# Reading a minibinder's interface with an Erwiniaceae toxin

Let's begin on the surface our binder covers: a patch of helices and loops on a toxin from Erwiniaceae, where hydrophobic side chains lie among charged groups and exposed backbone. The binder is a helical protein of 94 residues. Every structure and binding outcome here comes from computation, not experiment.

The target sequence: MPTSAIGQGQEVLRCLPPESHWRILLVYLLEKHFGLELNDTPFCSESVILQHIEAGITLADAINFNIEKYELVRVDISSKAYSESEIFLTAADILKASRATGLTQRNLS

The starting binder: MSLREYVRRAQRRGYPDEEVERTLRERYGLSEPEVGLVMIMAFLKQAKEAAADAVDRGEFDPEAITDRIAADHPGYRGRVDRIVRYAIARARAQ

In silico complex, binder last:
């Protein structure tokens, strides 16, 4: 039962459409770094997510574009930290989010 | 002028949020989600500054600080609480 549930979870995650992967990661990243819900952003619309995917825009670039456009405020960085590069998300941040949400299970292959 | 700077100036002049939001839609062409995001971010920037100021004055009660900062924006209380608790934790680690 537990082994079956773990395997079933991996199959479900690998079968998810790309926009569902984006939603899961966006929910995690927006809340963790900005204290935002998905509905607080244009990404509440599935068609907006699909447009980014169709354009070949990575998730990191999509979020970082929103940081620049809307001047997003990190809730996990001190207001006394003045390096603007500290507000942008990195590939490492995306990888951490993938692991935390269970989307990155490639260690088994 | 940045969207957050516009919002901050309008709020300083006493414009209600509804008027600011209408201007963002009508003059700046923002969609409803975009307007909401700009308003949230403008407020969270002010909340972050207010939380840092409170901690600099030696305030340690996260609920009292959060209630004060979020008094006029009840929908953002959860976000303010996170900002306040982070500011306190960082100050204690220093």
């Amino acid at each position: 039962m537990p082994t079956s549930a773990i395997g079933q979870g991996q199959e479900v995650l690998r079968c998810l459409p790309p926009e569902s992967h984006w939603r899961i990661l966006l929910v995690y990243l927006l809340e963790k770094h900005f204290g935002l819900e998905l509905n607080d952003t244009p990404f509440c619309s599935e068609s907006v997510i699909l447009q980014h995917i169709e354009a070949g825009i990575t998730l990191a670039d999509a979020i970082n574009f929103n940081i620049e456009k809307y001047e997003l405020v990190r809730v996990d960085i001190s207001s006394k930290a003045y390096s603007e590069s500290e507000i942008f998300l990195t590939a490492a941040d995306i990888l951490k989010a993938s692991r935390a949400t269970g989307l990155t299970q490639r260690n088994l292959s | 002028m940045s969207l957050r700077e516009y919002v901050r100036r309008a709020q300083r002049r006493g414009y209600p949020d509804e008027e600011v939001e209408r201007t963002l839609r009508e003059r700046y062409g923002l969609s409803e989600p975009e307007v909401g995001l700009v308003m949230i971010m403008a407020f969270l920037k002010q909340a972050k500054e207010a939380a840092a100021d409170a901690v600099d004055r030696g305030e340690f009660d996260p609920e009292a600080i959060t209630d004060r900062i979020a008094a006029d924006h009840p929908g953002y209380r959860g976000r303010v609480d996170r900002i306040v608790r982070y500011a306190i934790a960082r100050a204690r680690a220093q």

The binder's helix 3 lies across target residues L36, Y70, L72 and V73. Helix 5 runs beside the target's V75 to S78, and the binder's N-terminus reaches target E71. At each step we compare one swap with the baseline, the best design so far.

## R4P

We start in helix 1, where binder R4 rests against target E71 and forms a salt bridge with it. If we put in proline, predicted binding stays flat, so we keep arginine. P4 only grazes target Y70 and E71, which suggests that the salt bridge contributes little.

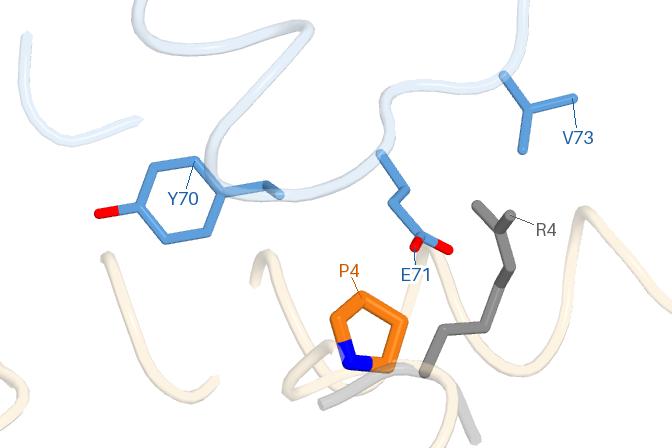
R4P beside target Y70, E71 and V73, with the old side chain gray, the new one orange and target residues blue. The close-ups each come from a single predicted structure, whose polar contacts are dashed; only those that persist from model to model count as bonds in the text.

## M41W

Binder M41, in helix 3, nestles against target L36, L72 and V73. Taken on its own, tryptophan appears to disfavor predicted binding strongly. The variant has no reliable placement on the target, so we can only suspect that the double ring is too bulky.

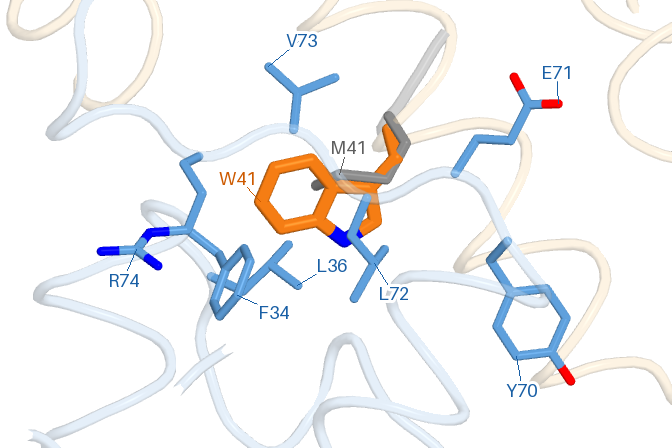
M41W among target L36, Y70, L72 and V73.

## E34R

On the same helix, binder E34 pairs with target K69 and both touches and hydrogen-bonds to target Y70. On this prediction, arginine would make binding weaker. The resulting pose is uncertain, but facing a lysine with another positive charge is a plausible cause.

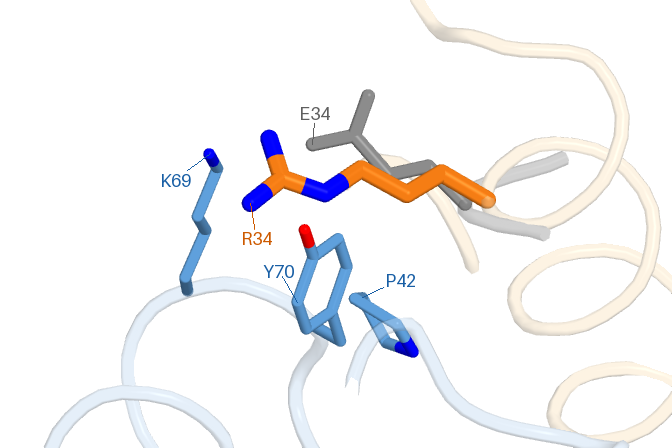
E34R laid onto the earlier design's pose, near target P42, K69 and Y70.

## M41S

Back to binder M41 and its target neighbors L36, L72 and V73. If we swap in serine, computed binding holds about level, and methionine stays. S41 still touches L72 and hydrogen-bonds to the target backbone at E71, perhaps offsetting the lost packing.

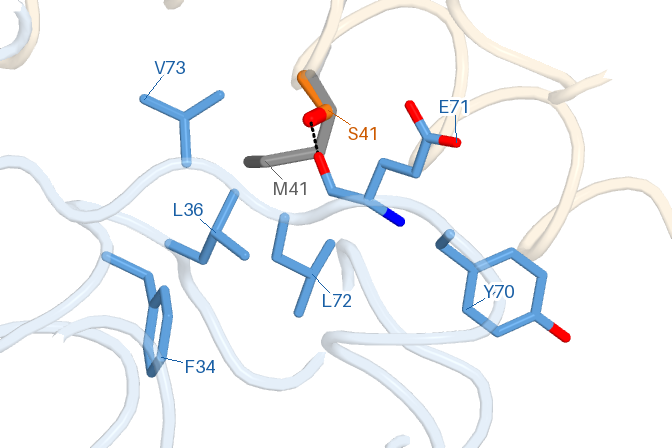
M41S with target L36, E71, L72 and V73.

## P33Q

Binder P33, early in helix 3, only brushes target D40, T41 and P42. By itself, glutamine appears to favor binding in the model, and P33Q joins the baseline. Q33 hydrogen-bonds to the backbone of target T41, probably spanning a gap that proline's compact ring cannot.

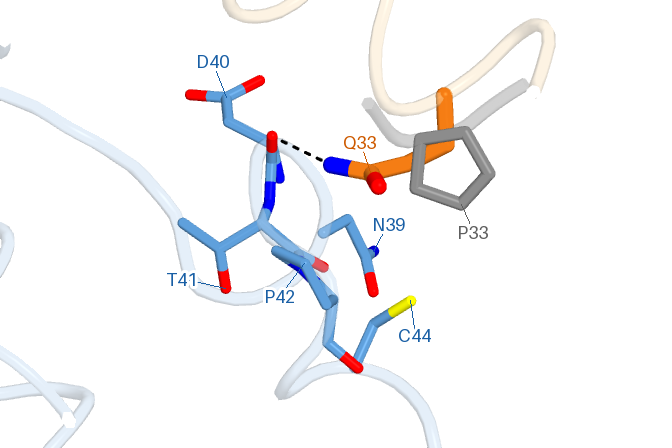
P33Q beside target D40, T41 and P42.

## I40K

Binder I40, in helix 3, leans on target D40. What about lysine? On this prediction, it would weaken binding. K40 keeps the contact and adds a salt bridge to D40, while binder R90 leaves target S78. The new pair may not repay the cost of stripping water from two charges.

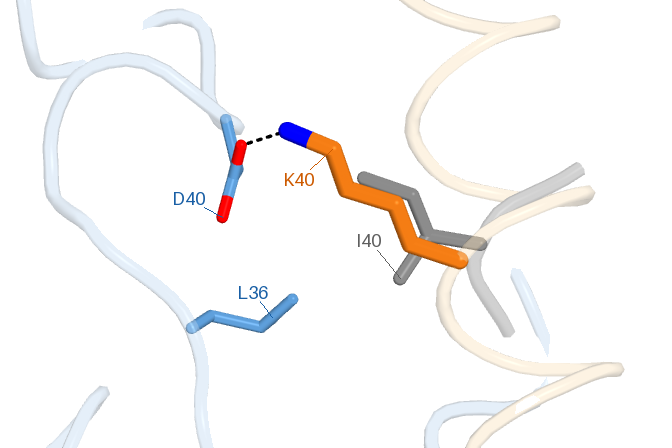
I40K next to target L36 and D40.

## Q33Y

Binder Q33 has its hydrogen bond to the backbone of target T41. If we substitute tyrosine, predicted binding goes down. The ring lies against target T41, P42 and C44, but the bond goes, and binder L37 loses target L36. Such a large group may nudge the helix out of place.

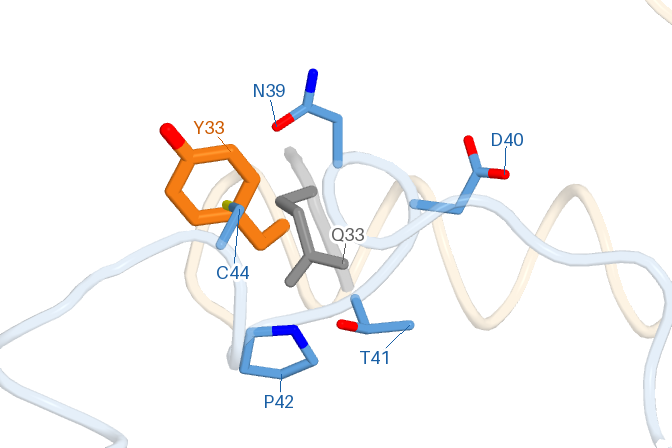
Q33Y with target T41, P42 and C44.

## M41N

Now asparagine replaces binder M41, which still sits against target L36, L72 and V73. Taken alone, this swap appears to favor predicted binding greatly, and we carry it forward. N41 keeps the L72 contact and hydrogen-bonds to the target backbone at Y70, E71 and V73. An amide can both donate and accept hydrogen bonds, so it likely satisfies backbone groups that methionine merely covers.

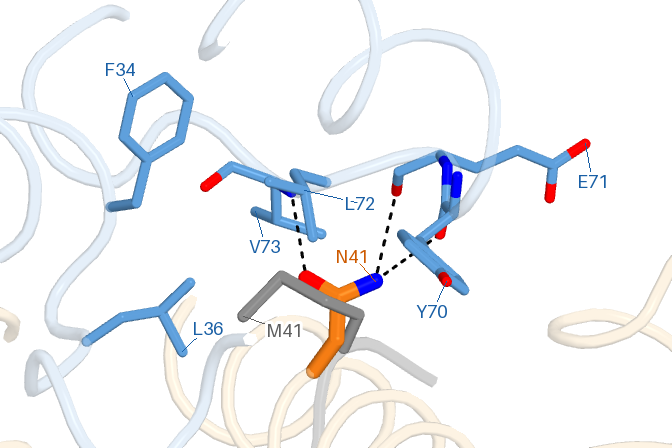
M41N amid target Y70, E71, L72 and V73.

## N41H

Next we exchange binder N41, with those backbone bonds, for histidine. The prediction is much weaker binding, and no dependable pose emerges. Histidine can donate and accept too, but its ring, like tryptophan's, may not fit this space.

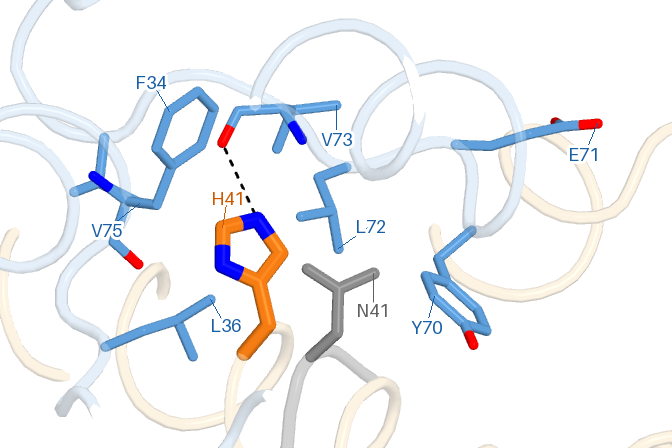
N41H near target Y70, E71, L72 and V73.

## L44E

One turn along helix 3, binder L44 covers target G35 and L36. If it becomes glutamate, modelled binding falls sharply. E44 hardly reaches those residues, or target F34 and V75. We have probably lost useful packing and put a charge in a largely nonpolar spot.

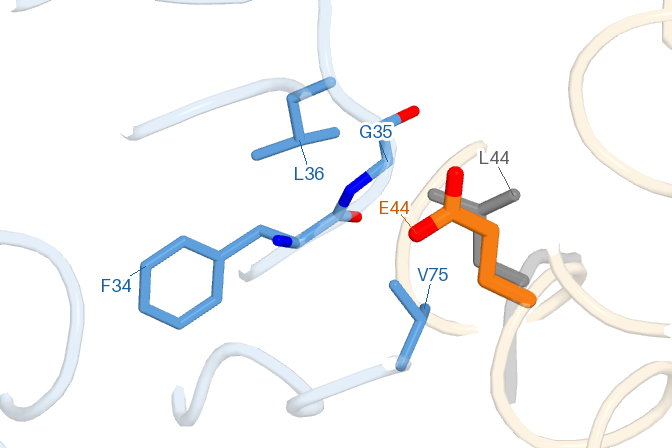
L44E with target F34, G35, L36 and V75.

## Q33V

In our current baseline, binder Q33 bonds to the backbone of target D40 and rests on T41 and P42. Valine appears neutral for predicted binding, so glutamine remains. V33 contacts target T41, P42 and C44, suggesting that packing can stand in for the hydrogen bond.

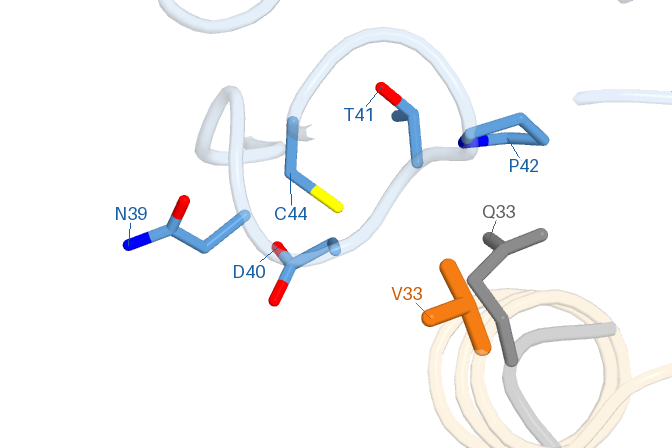
Q33V alongside target D40, T41, P42 and C44.

## R82H

Over in helix 5, binder R82 lies against target E31 in a salt bridge. On this prediction, histidine would make little difference, and the baseline stands. H82 only skims target E31, K32 and V75, so this ion pair seems dispensable.

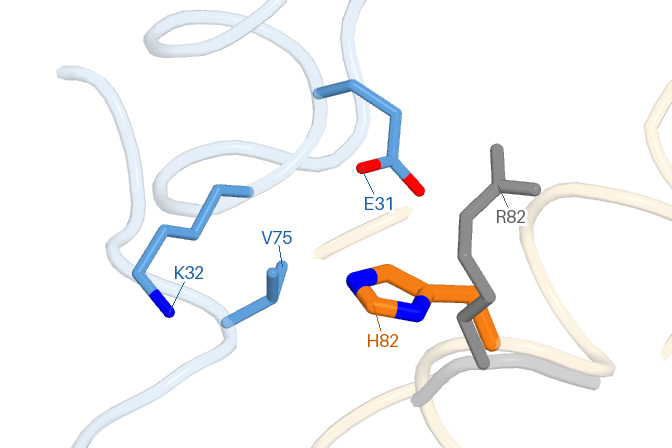
R82H near target E31, K32 and V75.

## R90Y

Farther along that helix, binder R90 touches target S78. If we try tyrosine, expected binding stays flat, and we keep arginine. Y90 touches the same serine, so either long side chain may serve. Elsewhere, binder R4 loses its salt bridge to target E71.

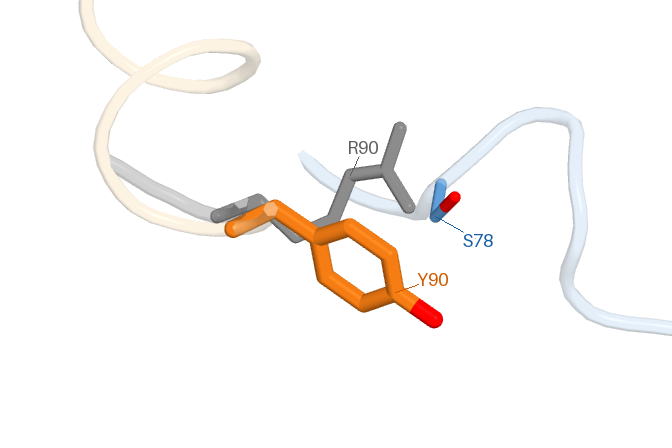
R90Y beside target S78.

## Q33A

We return to binder Q33, in contact with target D40, T41 and P42. On its own, alanine appears to disfavor computed binding. A33 makes only a glancing contact with D40. A methyl group is probably too short to offer either glutamine's bond or valine's packing.

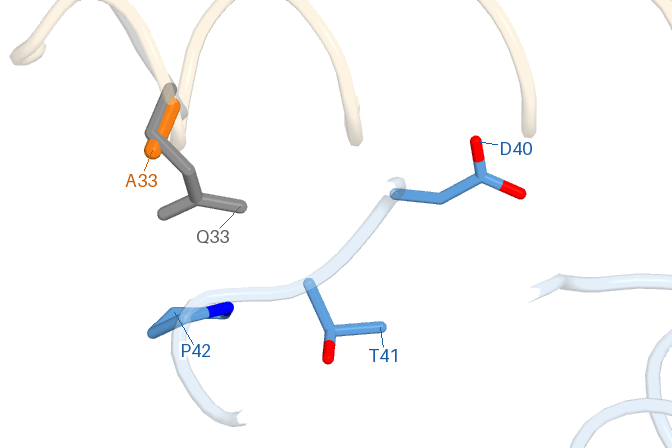
Q33A with target D40, T41 and P42.

## Q33L

And leucine in place of binder Q33, facing those same target residues? On this prediction, binding would be about the same, so glutamine stays. L33 gives up the backbone bond but still covers target T41 and P42. Moderate size seems to matter more here than polarity.

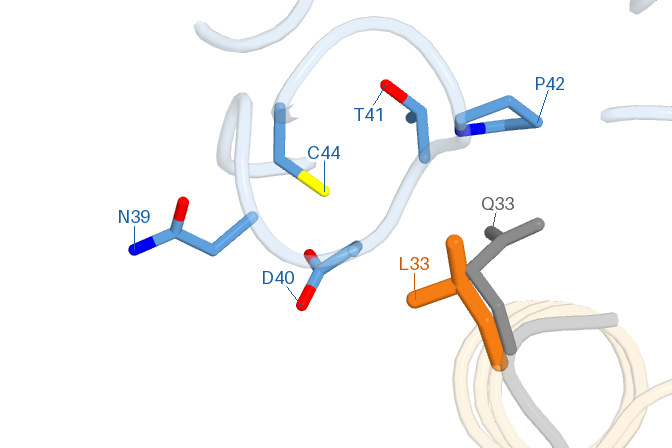
Q33L next to target D40, T41 and P42.

## A52E

Binder A52, late in helix 3, has no consistent contact with the target. If we make it glutamate, predicted binding goes up, and A52E enters the baseline. E52 hydrogen-bonds to both the backbone and side chain of target S79, likely anchoring this end of the helix. Binder Y86 and R90 also gain bonds to the target backbone, at K32 and V75 respectively, while binder R4 loses its salt bridge.

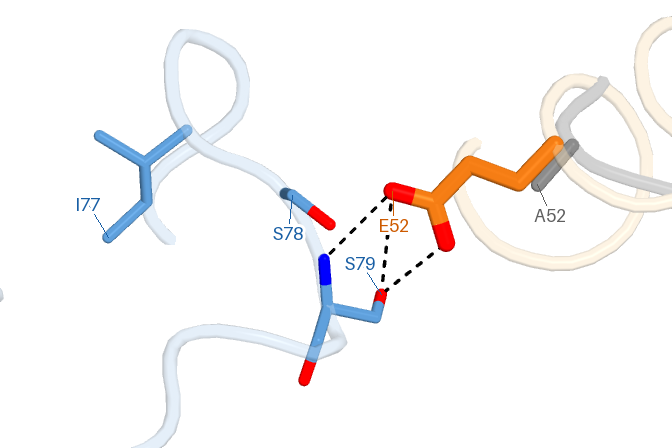
A52E beside target I77, S78 and S79.

## R4P with P33Q/M41N/A52E

Binder R4 now holds target E71 through packing and backbone hydrogen bonds. In this setting, proline appears neutral in the model, and we retain arginine. P4 simply rests on E71, suggesting that those bonds add little.

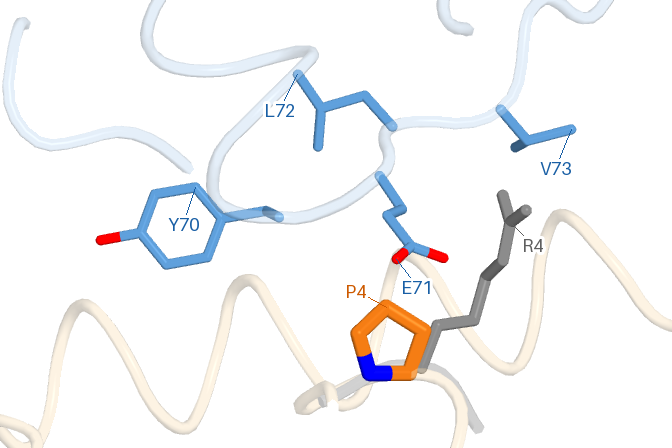
R4P with target Y70, E71, L72 and V73.

## K48L

Binder K48, in helix 3, hydrogen-bonds to the target backbone at R74 and I77. Leucine would leave predicted binding much as it is, so lysine stays. L48 settles against target S79 instead, perhaps trading polar contacts for packing of similar worth.

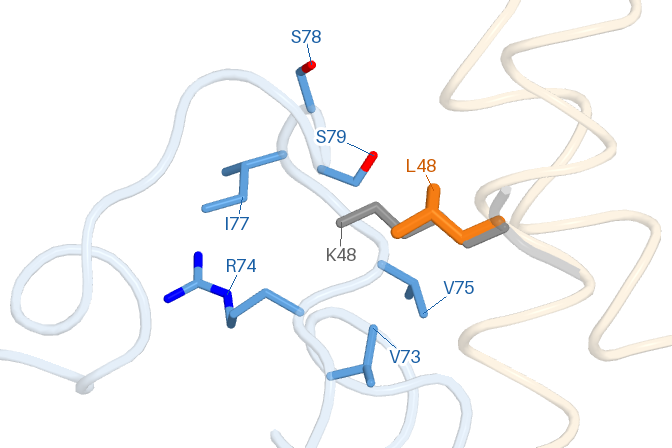
K48L near target R74, I77 and S79.

## L37F

Binder L37, in helix 3, sits among target L36, D40, Y70 and L72. If we swap in phenylalanine, computed binding goes down. F37 keeps those neighbors and adds target T41 and P42, but binder Q33 loses P42, and the binder's N-terminal contacts with target E71 rearrange. The ring may be crowding a site that leucine already fills.

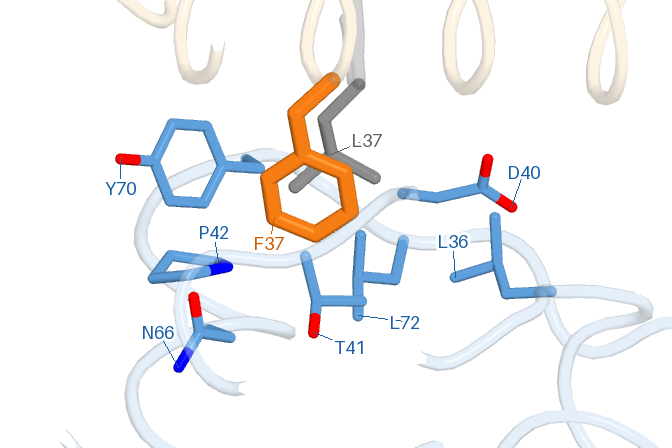
L37F among target L36, D40, T41, P42, Y70 and L72.

## P33Q/M41N/A52E

The best design in our series carries P33Q/M41N/A52E. Its interface is modelled with confidence, and it is predicted to bind far better than the start.

Its sequence: MSLREYVRRAQRRGYPDEEVERTLRERYGLSEQEVGLVMINAFLKQAKEAAEDAVDRGEFDPEAITDRIAADHPGYRGRVDRIVRYAIARARAQ

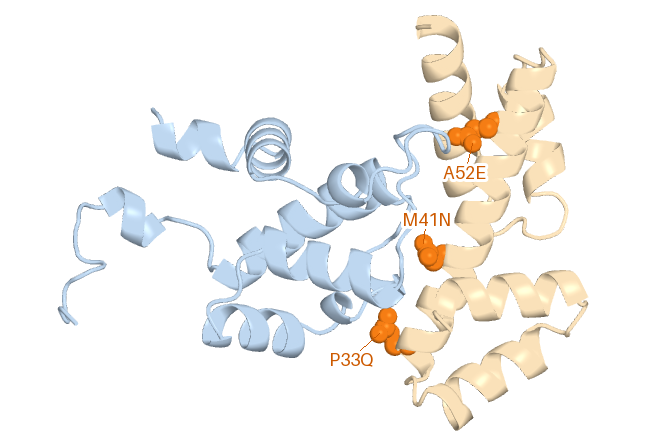
The whole final complex, with the target pale blue, the binder pale orange and the P33Q/M41N/A52E side chains as orange spheres.

So what does this target want? The predictions favor an interface built around binder helix 3, with asparagine at 41 meeting the target backbone at Y70, E71 and V73. On either side, they favor leucines at binder positions 37 and 44, against target L36. They prefer glutamates at binder positions 34 and 52, facing target K69 and S79, and a medium-sized glutamine, valine or leucine at 33. Binder positions 4, 48, 82 and 90 tolerate the swaps tried.

On the binder, the predictions steer us away from aromatic rings at 33, 37 and 41, alanine or proline at 33, positive charge at 34 or 40, and negative charge at 44. They favor side chains that fit the available space and pair with the target's exposed backbone.